Design review: an antibody Fv against translation initiation factor IF-1

The target is translation initiation factor IF-1, possibly one domain of it: MAKEEQIELEGVIVDTLPNTMFRVKLDNGHVITAHISGKMRKFYIRILTGDRVKVEMSPYDLTKGRITFRMK
The starting antibody Fv, with VH and VL each numbered sequentially: VH: EVQLVESGGGLVQPGGSLRLSCAASGFTDDAPVYHWVRQAPGKGLEWVARIITFANFIRYADSVKGRFTISADTSKNTAYLQMNSLRAEDTAVYYCAKPDGPTKATIMAVWGQGTLVTVSS VL: DIQMTQSPSSLSASVGDRVTITCRASQDLYVDGKYRLAWYQQKPGKAPKLLIYWASNLQSGVPSRFSGSGSGTDFTLTISSLQPEDFATYYCQQSAGSVYTFGQGTKVEIK

Computed backbone of the complex, before any changes:
């Protein structure tokens, strides 16, 4: 499996969706659908509207991302 | 109708500079990606650079790294290629290309007709 | 960088022939659930035109006589019944790496 550099961005949760998914407004105004990382799910990290998060994105699909960190 | 129009090509001496523009129109999708691809006379295609605009996420081919700069102005739906320290081997038709959707960001679905850059003394 | 090698470099064929062009990558092109391989057609003096993406998906507006197949490092573009407008140069292109590379091209000529 070839490894591609991931895009790391910050944004704010603007909506909660089913199946631990979230709508995130990135700092540049772009809106994506993101899921929480398996690590965050394993540690029961709760994410609410208004939370600031870090998101990883792949250059292959710019509509989706993975929330990797909840910021304070 | 979706359309890409390149401009800014011309004749330039070695060591010179040119700035290419790629104006996008008619796109209804959210694919914030521009590619530049060049083709030397009688030769094949060579990918040059890509920008993912909202993230300013940029990649260059090794052959142009350090000499070329890709940028975009999203308010104008336009990408640019600043070419410095031009060499004879940079002589080519330069194409701008875009995907037709954000799930296909690395796929060049829409192409302009190209702009010719000639680097000659 | 991932090198892309096309075969043959050129071929001569008649209208109605089945044409097969191959493309070999120096590395597996499977990334994020897709084979990151595309095929383009280019006629003299014109910009390239996308035919196939993700190795086997036909681009909208492309005739069904074009098809793509393959996996891993080996990929094939097939034209099932060559038409007069299909005489062109064909390129494969990978986007599995951090820089994208094209094959050297295959010129399809009238016999």
């Amino acid at each position: 499996m070839a490894k591609e550099e991931q895009i790391e961005l910050e944004g704010v949760i603007v909506d909660t969706l089913p199946n631990t998914m979230f709508r995130v407004k990135l700092d540049n105004g772009h809106v994506i659908t993101a899921h929480i990382s398996g690590k965050m799910r394993k540690f029961y990290i709760r994410i609410l509207t208004g939370d600031r998060v870090k998101v990883e994105m792949s250059p292959y699909d710019l509509t989706k991302g993975r929330i990797t960190f909840r910021m304070k | 109708e979706v359309q890409l129009v390149e401009s800014g090509g011309g004749l330039v001496q070695p060591g010179g500079s040119l700035r290419l523009s790629c104006a996008a129109s008619g796109f209804t999708d959210d694919a914030p990606v521009y590619h530049w691809v060049r083709q030397a006379p009688g030769k094949g295609l060579e990918w040059v650079a890509r920008i993912i605009t909202f993230a300013n996420f940029i990649r260059y081919a090794d052959s142009v790294k350090g000499r070329f700069t890709i940028s975009a102005d999203t308010s104008k739906n336009t990408a640019y290629l600043q070419m410095n320290s031009l060499r004879a081997e940079d002589t080519a038709v330069y194409y701008c290309a875009k995907p037709d959707g954000p799930t296909k960001a690395t796929i060049m679905a829409v192409w302009g007709q190209g702009t010719l850059v000639t680097v000659s003394s | 960088d991932i090198q892309m090698t096309q075969s043959p470099s050129s071929l001569s064929a008649s209208v109605g022939d089945r044409v097969t062009i191959t493309c070999r990558a120096s590395q597996d092109l499977y990334v994020d659930g897709k084979y990151r391989l595309a095929w383009y057609q280019q006629k003299p003096g014109k910009a390239p035109k996308l035919l196939i993406y993700w190795a086997s998906n036909l681009q909208s507006g492309v005739p069904s006589r074009f098809s793509g197949s393959g996996s891993g490092t080996d990929f094939t573009l097939t034209i099932s019944s060559l038409q007069p407008e299909d005489f062109a140069t064909y390129y494969c292109q990978q986007s599995a790496g951090s820089v994208y590379t094209f094959g050297q091209g295959t010129k399809v000529e009238i016999k």
Every structure here was computed, not measured, and every statement about binding is a computational prediction.

The first step took the starting design as the baseline and made the mutation D28->S in the first CDR loop of VL. The aspartate there made only marginal contact with A2 of the target. D28->S, applied to this binder, was predicted to yield a binder equivalent to the baseline, so it was not kept. The serine touched A2 just as lightly, and elsewhere R59 of VH gained contact with the target's E5. A side chain this far out on the edge probably has little to lose or gain, even when its charge is removed.

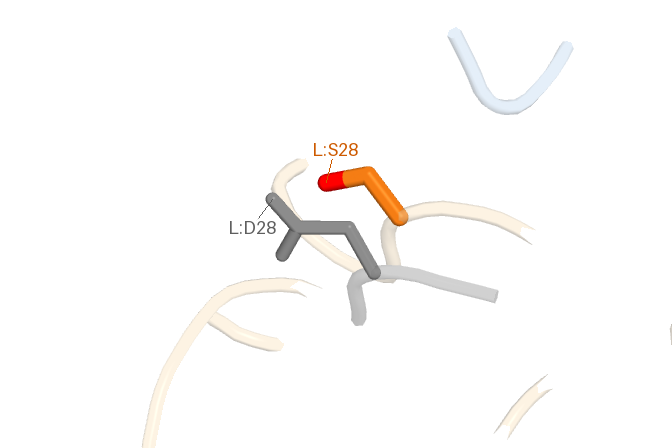
Close-up of VL D28->S, with the old side chain in gray and the new one in orange; target residues would be blue, but none is close enough to be drawn. Each close-up shows one of several predicted models, with close polar atoms joined by dashes; a bond that most other predictions lack is treated as absent in the text.

The next mutation was F57->N in the second CDR loop of VH. F57 lay against E5 and I7 of the target. Introduced into the baseline, F57->N was expected to produce no net change in binding, and the baseline stayed as it was. The asparagine kept contact with I7 but lost E5. It is smaller and polar but carries no charge, so it probably had little to offer the acidic residue in place of the lost ring contact.

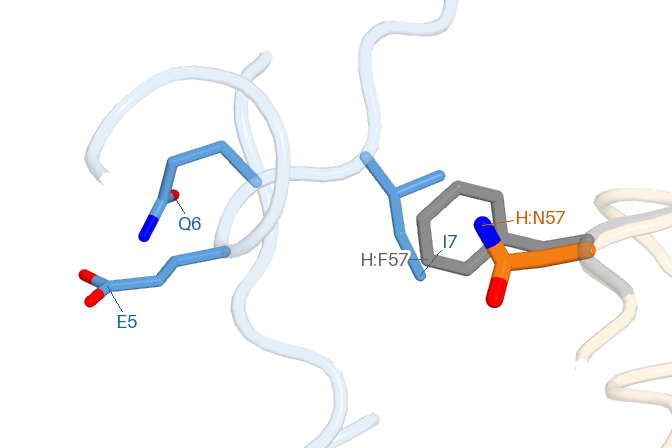
Close-up of VH F57->N, with target residues E5, Q6 and I7.

The third step turned to the third CDR loop of VH with A105->W. The alanine was a small side chain resting on L62 of the target. Adding A105->W was predicted to make binding weaker, and it was dropped. The tryptophan did make more contacts of its own: it lay against P59, Y60 and L62, and its side chain hydrogen-bonded to the backbone of P59. At the same time, I52 of VH lost its contact with P59. The likely reason is size: a bulky ring in a place that held an alanine may disturb its neighbors by more than its own contacts repay.

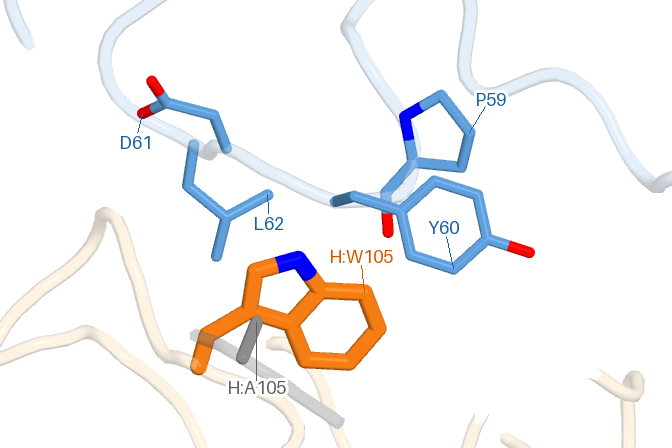
Close-up of VH A105->W, with target residues P59, Y60, D61 and L62.

Next came F54->I in the second CDR loop of VH. F54 reached a broad patch of the target, touching L9, L26, N28, H30, M57 and L62, and its backbone hydrogen-bonded to N28. F54->I was predicted to strengthen binding plainly, and it became part of the baseline. The isoleucine itself touched less, only L9, N28 and H30, and the backbone hydrogen bond was gone. Around it, though, D30 of VH now hydrogen-bonded to the target's H30 and A31 of VH also reached H30, while V31 of VL lost A2. The smaller side chain probably made room for the neighboring loop to come in.

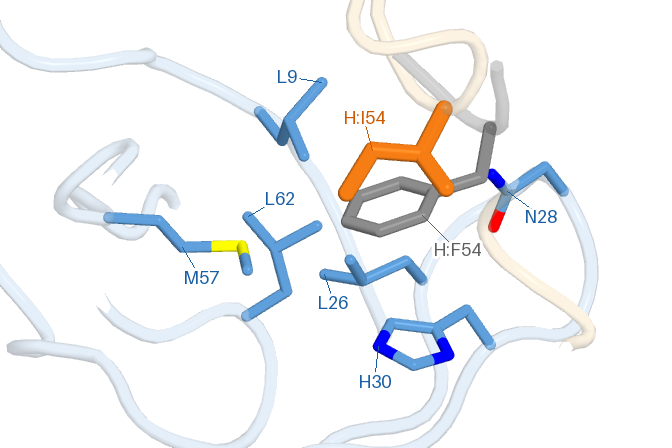
Close-up of VH F54->I, with target residues L9, L26, N28, H30, M57 and L62.

The fifth step changed that neighbor, with D30->L in the first CDR loop of VH. In the new baseline, D30 packed against H30 of the target and hydrogen-bonded to it. The D30->L variant was predicted to gain affinity, again plainly, and was carried forward. The leucine lay against G29 and H30, and its backbone hydrogen-bonded to N28. In the third CDR loop of VH, T103 gained T63 and A105 gained Y60, including a backbone-to-backbone hydrogen bond, while S95 of VL lost its backbone hydrogen bond to Y60. A greasy side chain probably suits this spot better than a charged one, even at the cost of the bond to H30.

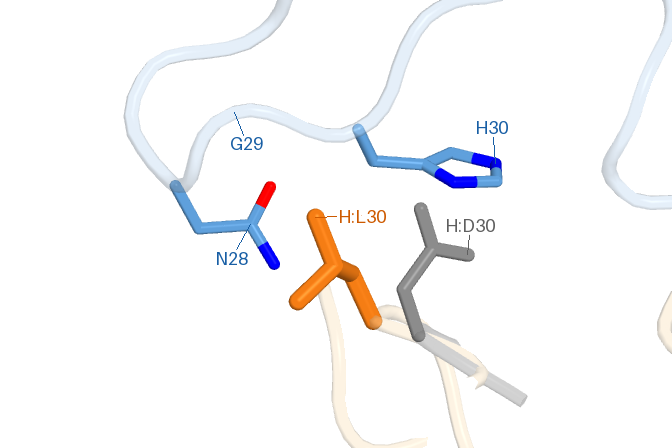
Close-up of VH D30->L, with target residues N28, G29 and H30.

Attention then moved to the third CDR loop of VL and the mutation G97->T. The glycine only grazed K3 and Y60 of the target. G97->T, applied to this binder, was expected to yield one equivalent to the baseline, and it was not adopted. The threonine was just as peripheral, brushing E4 and Y60, although S95 of VL regained its backbone hydrogen bond to Y60. The added side chain seems to have found nothing substantial to hold.

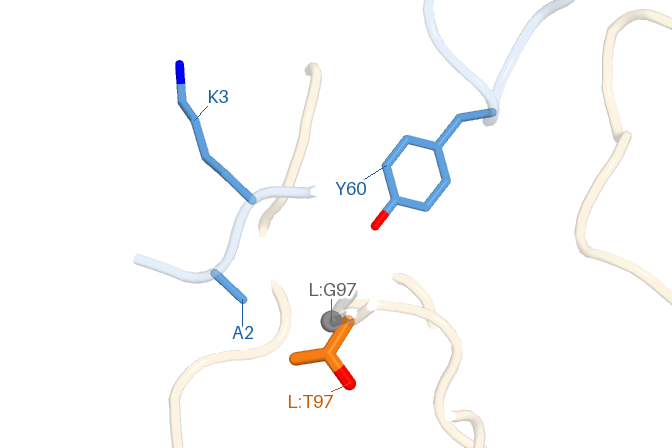
Close-up of VL G97->T, with target residues A2, K3 and Y60.

With L30 now in place, the next step put the original phenylalanine back at position 54 of VH: I54->F. The isoleucine was touching L9, L26, N28 and H30. Introduced into the baseline, I54->F was predicted to produce a loss in binding, and the isoleucine stayed. The ring recovered M57, L62 and the backbone hydrogen bond to N28, and P32 of VH and S95 of VL also gained contacts. But L30 lost its contacts with G29 and H30 and its own backbone hydrogen bond to N28. The larger ring probably crowds out the leucine beside it.

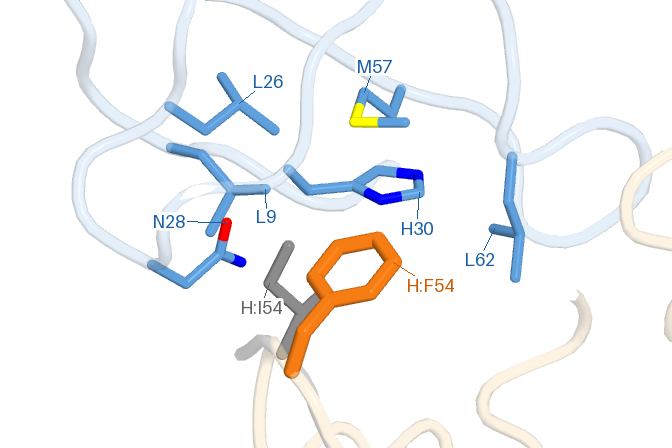
Close-up of VH I54->F, with target residues L9, L26, N28, H30, M57 and L62.

The same position was then given a tyrosine, I54->Y, replacing the same isoleucine and its contacts with L9, L26, N28 and H30. Adding I54->Y was predicted to make binding much weaker, a large drop, and it was rejected. The tyrosine touched L9, N28, H30 and M57, and L30 again lost everything it had held on N28, G29 and H30. Size would explain this as it did for phenylalanine; the added hydroxyl, which is polar and sits among largely greasy contacts, may account for the greater harm.

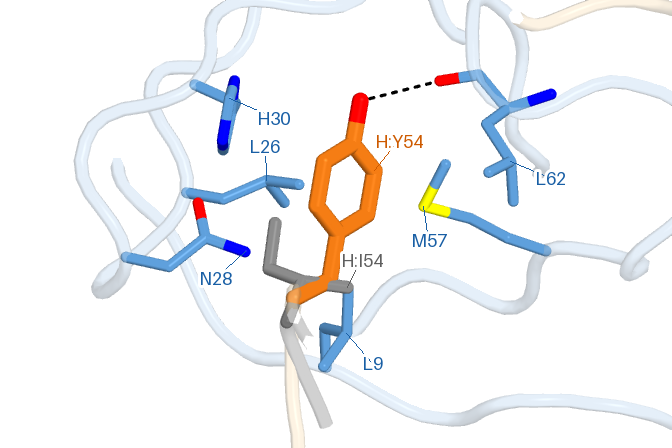
Close-up of VH I54->Y, with target residues L9, L26, N28, H30, M57 and L62.

The ninth step tested the leucine itself with L30->M in VH. L30 lay against G29 and H30, with its backbone hydrogen-bonded to N28. L30->M was predicted to weaken binding, so the leucine was retained. The methionine barely met G29 and H30, and the hydrogen bond to N28 disappeared. T103 and A105 of VH also lost the contacts with T63 and Y60 that had arrived with the leucine, though S95 of VL regained its bond to Y60. Methionine is greasy too, but its longer, more flexible chain may settle less firmly here.

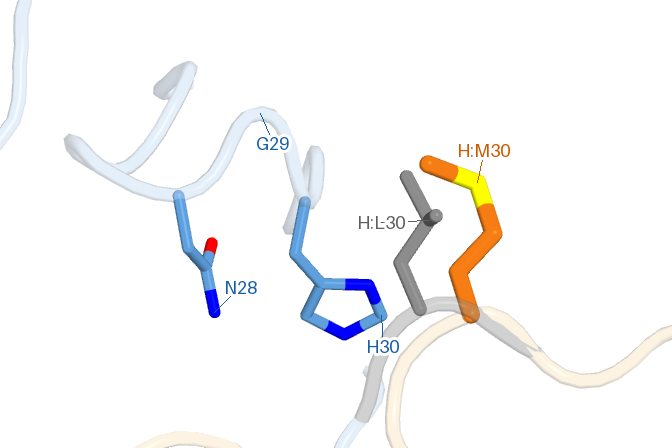
Close-up of VH L30->M, with target residues N28, G29 and H30.

Next was T103->S in the third CDR loop of VH, a trim of a single methyl group. The threonine lay against D61 and T63 of the target. The T103->S variant was predicted to gain affinity, and it entered the baseline. Yet the serine made only light contact with Y60, D61, L62 and T63, with no new bond to point to. The contacts do not explain this gain.

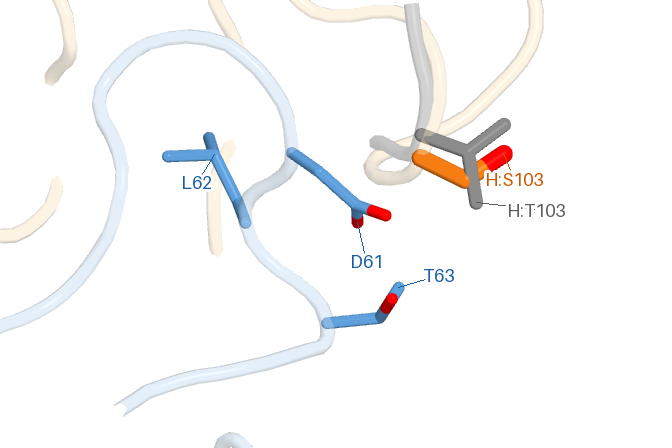
Close-up of VH T103->S, with target residues D61, L62 and T63.

The review then returned to position 57 of VH, this time with F57->R. In the current baseline the phenylalanine touched E5, I7 and P59 of the target. F57->R, applied to this binder, was predicted to yield a tighter one, and it was carried forward. The arginine formed a salt bridge with E4, its side chain hydrogen-bonded to the backbone of E5 and Q6, and it still lay against E5 and I7. L30 of VH also picked up N28. A long, positively charged side chain suits this acidic stretch, which fits with the uncharged asparagine having brought no benefit earlier.

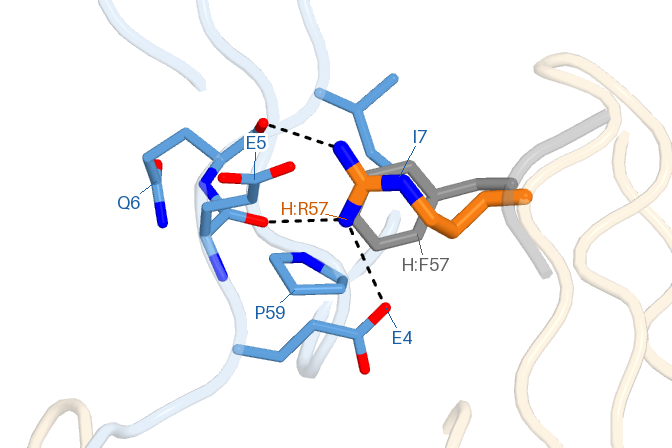
Close-up of VH F57->R, with target residues E4, E5, Q6, I7 and P59.

Position 97 of VL was tried again, now with G97->D. The glycine made only faint contact with A2 and Y60. Introduced into the baseline, G97->D was expected to produce no net change in binding, and the glycine stayed. The aspartate did settle against A2, but alanine's small, uncharged side chain gives a negative charge no partner, which may be why the extra contact counted for little.

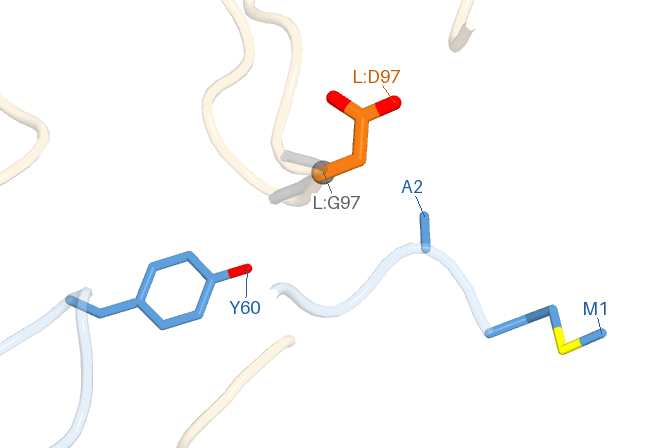
Close-up of VL G97->D, with target residues M1, A2 and Y60.

The next mutation was R36->F in the first CDR loop of VL, where the arginine lay against Y60 of the target. Adding R36->F was predicted to make binding no different, and it was left out. The phenylalanine also lay against Y60, so one contact replaced another. Elsewhere, L30, I54 and A105 of VH each lost a contact, with N28, L9 and Y60 respectively, and K34 of VL sat near the target's K64, a pairing of like charges. An aromatic ring can probably serve against the tyrosine about as well as the arginine does.

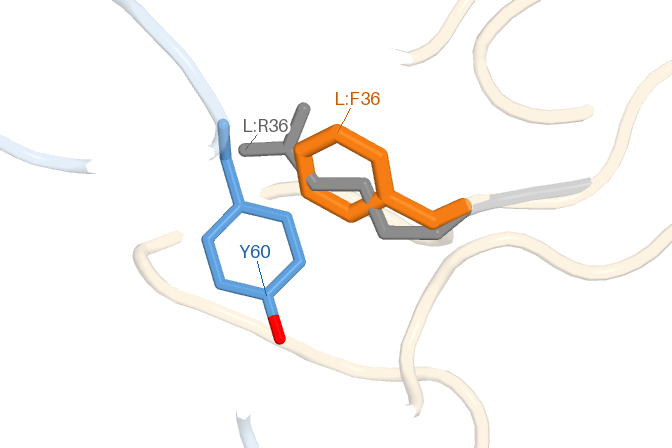
Close-up of VL R36->F, with target residue Y60.

S98->G followed in the third CDR loop of VL. The serine packed against E4 of the target. S98->G was predicted to leave binding unchanged, and the serine was kept. The glycine gave up the contact with E4 but formed a backbone-to-backbone hydrogen bond with A2. The two probably offset each other.

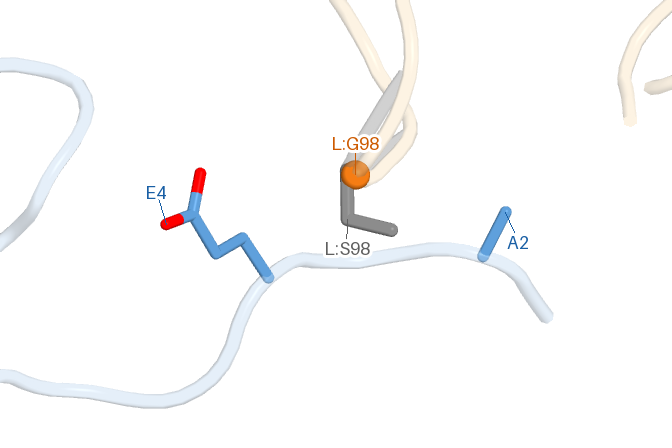
Close-up of VL S98->G, with target residues A2 and E4.

Position 103 of VH then came up once more, with S103->D. The serine made light contact with Y60, D61, L62 and T63. The S103->D variant was predicted to keep the affinity of the baseline, and it was not adopted. The aspartate touched the same four residues just as lightly. Its negative charge, brought near the target's D61, found no favorable partner, which may be why it added nothing.

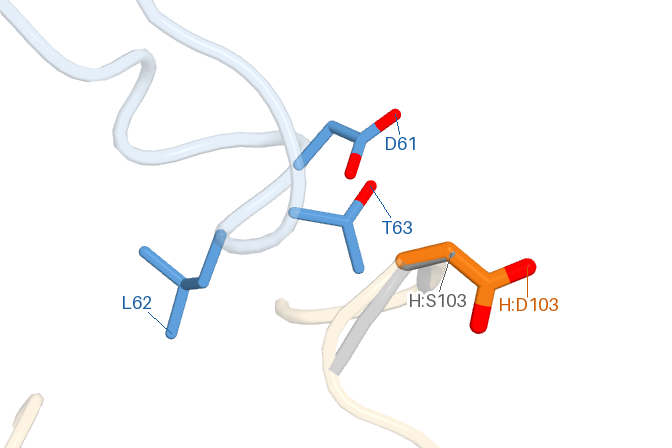
Close-up of VH S103->D, with target residues D61, L62 and T63.

The best design overall therefore carries four mutations in VH, D30->L, F54->I, F57->R and T103->S, and leaves VL as it started. It is predicted to bind far more strongly than the starting design, and its modelled interface is a confident one.

The best design: VH: EVQLVESGGGLVQPGGSLRLSCAASGFTDLAPVYHWVRQAPGKGLEWVARIITIANRIRYADSVKGRFTISADTSKNTAYLQMNSLRAEDTAVYYCAKPDGPSKATIMAVWGQGTLVTVSS VL: DIQMTQSPSSLSASVGDRVTITCRASQDLYVDGKYRLAWYQQKPGKAPKLLIYWASNLQSGVPSRFSGSGSGTDFTLTISSLQPEDFATYYCQQSAGSVYTFGQGTKVEIK

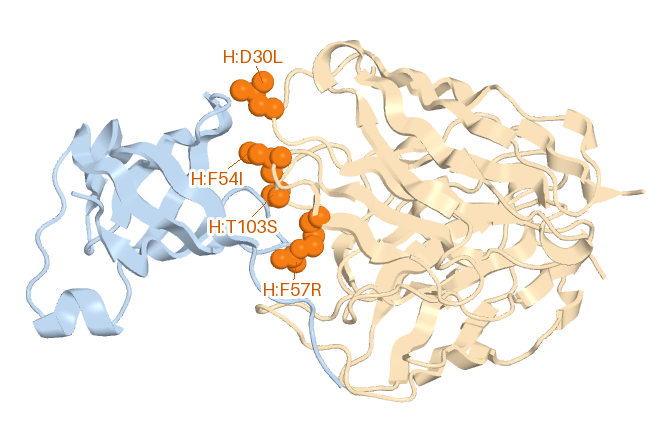
The whole final complex, with the target in pale blue, the binder in pale orange, and the side chains that differ from the start as orange spheres.

What the predictions favor for this target is a VH-led interface with three distinct needs. Against N28, G29 and H30, they favor a leucine at VH 30 beside an isoleucine at VH 54. The two seem to work as a pair: aspartate and methionine did worse at 30, and phenylalanine and tyrosine did worse at 54, where both rings cost the leucine its contacts. Against the acidic stretch at E4 and E5, they favor positive charge. R57 is the tested case, and in the final model R50 and R59 of VH also form salt bridges with E4. Along Y60, L62 and T63, they favor small side chains in the third CDR loop of VH. Alanine at 105 was preferred to tryptophan, and serine at 103 to threonine, though the reason for the second is unclear and aspartate there did equally well.

VL appears more tolerant. Its backbone hydrogen bond from A96 to Y60 and its contacts from V31 and R36 support the interface, but none of the changes tried at 28, 36, 97 or 98 shifted the prediction. The things to avoid are bulky rings at VH 54 and VH 105, and judging a mutation by its own contacts alone: several side chains that touched more of the target were predicted to bind worse because their neighbors lost their hold.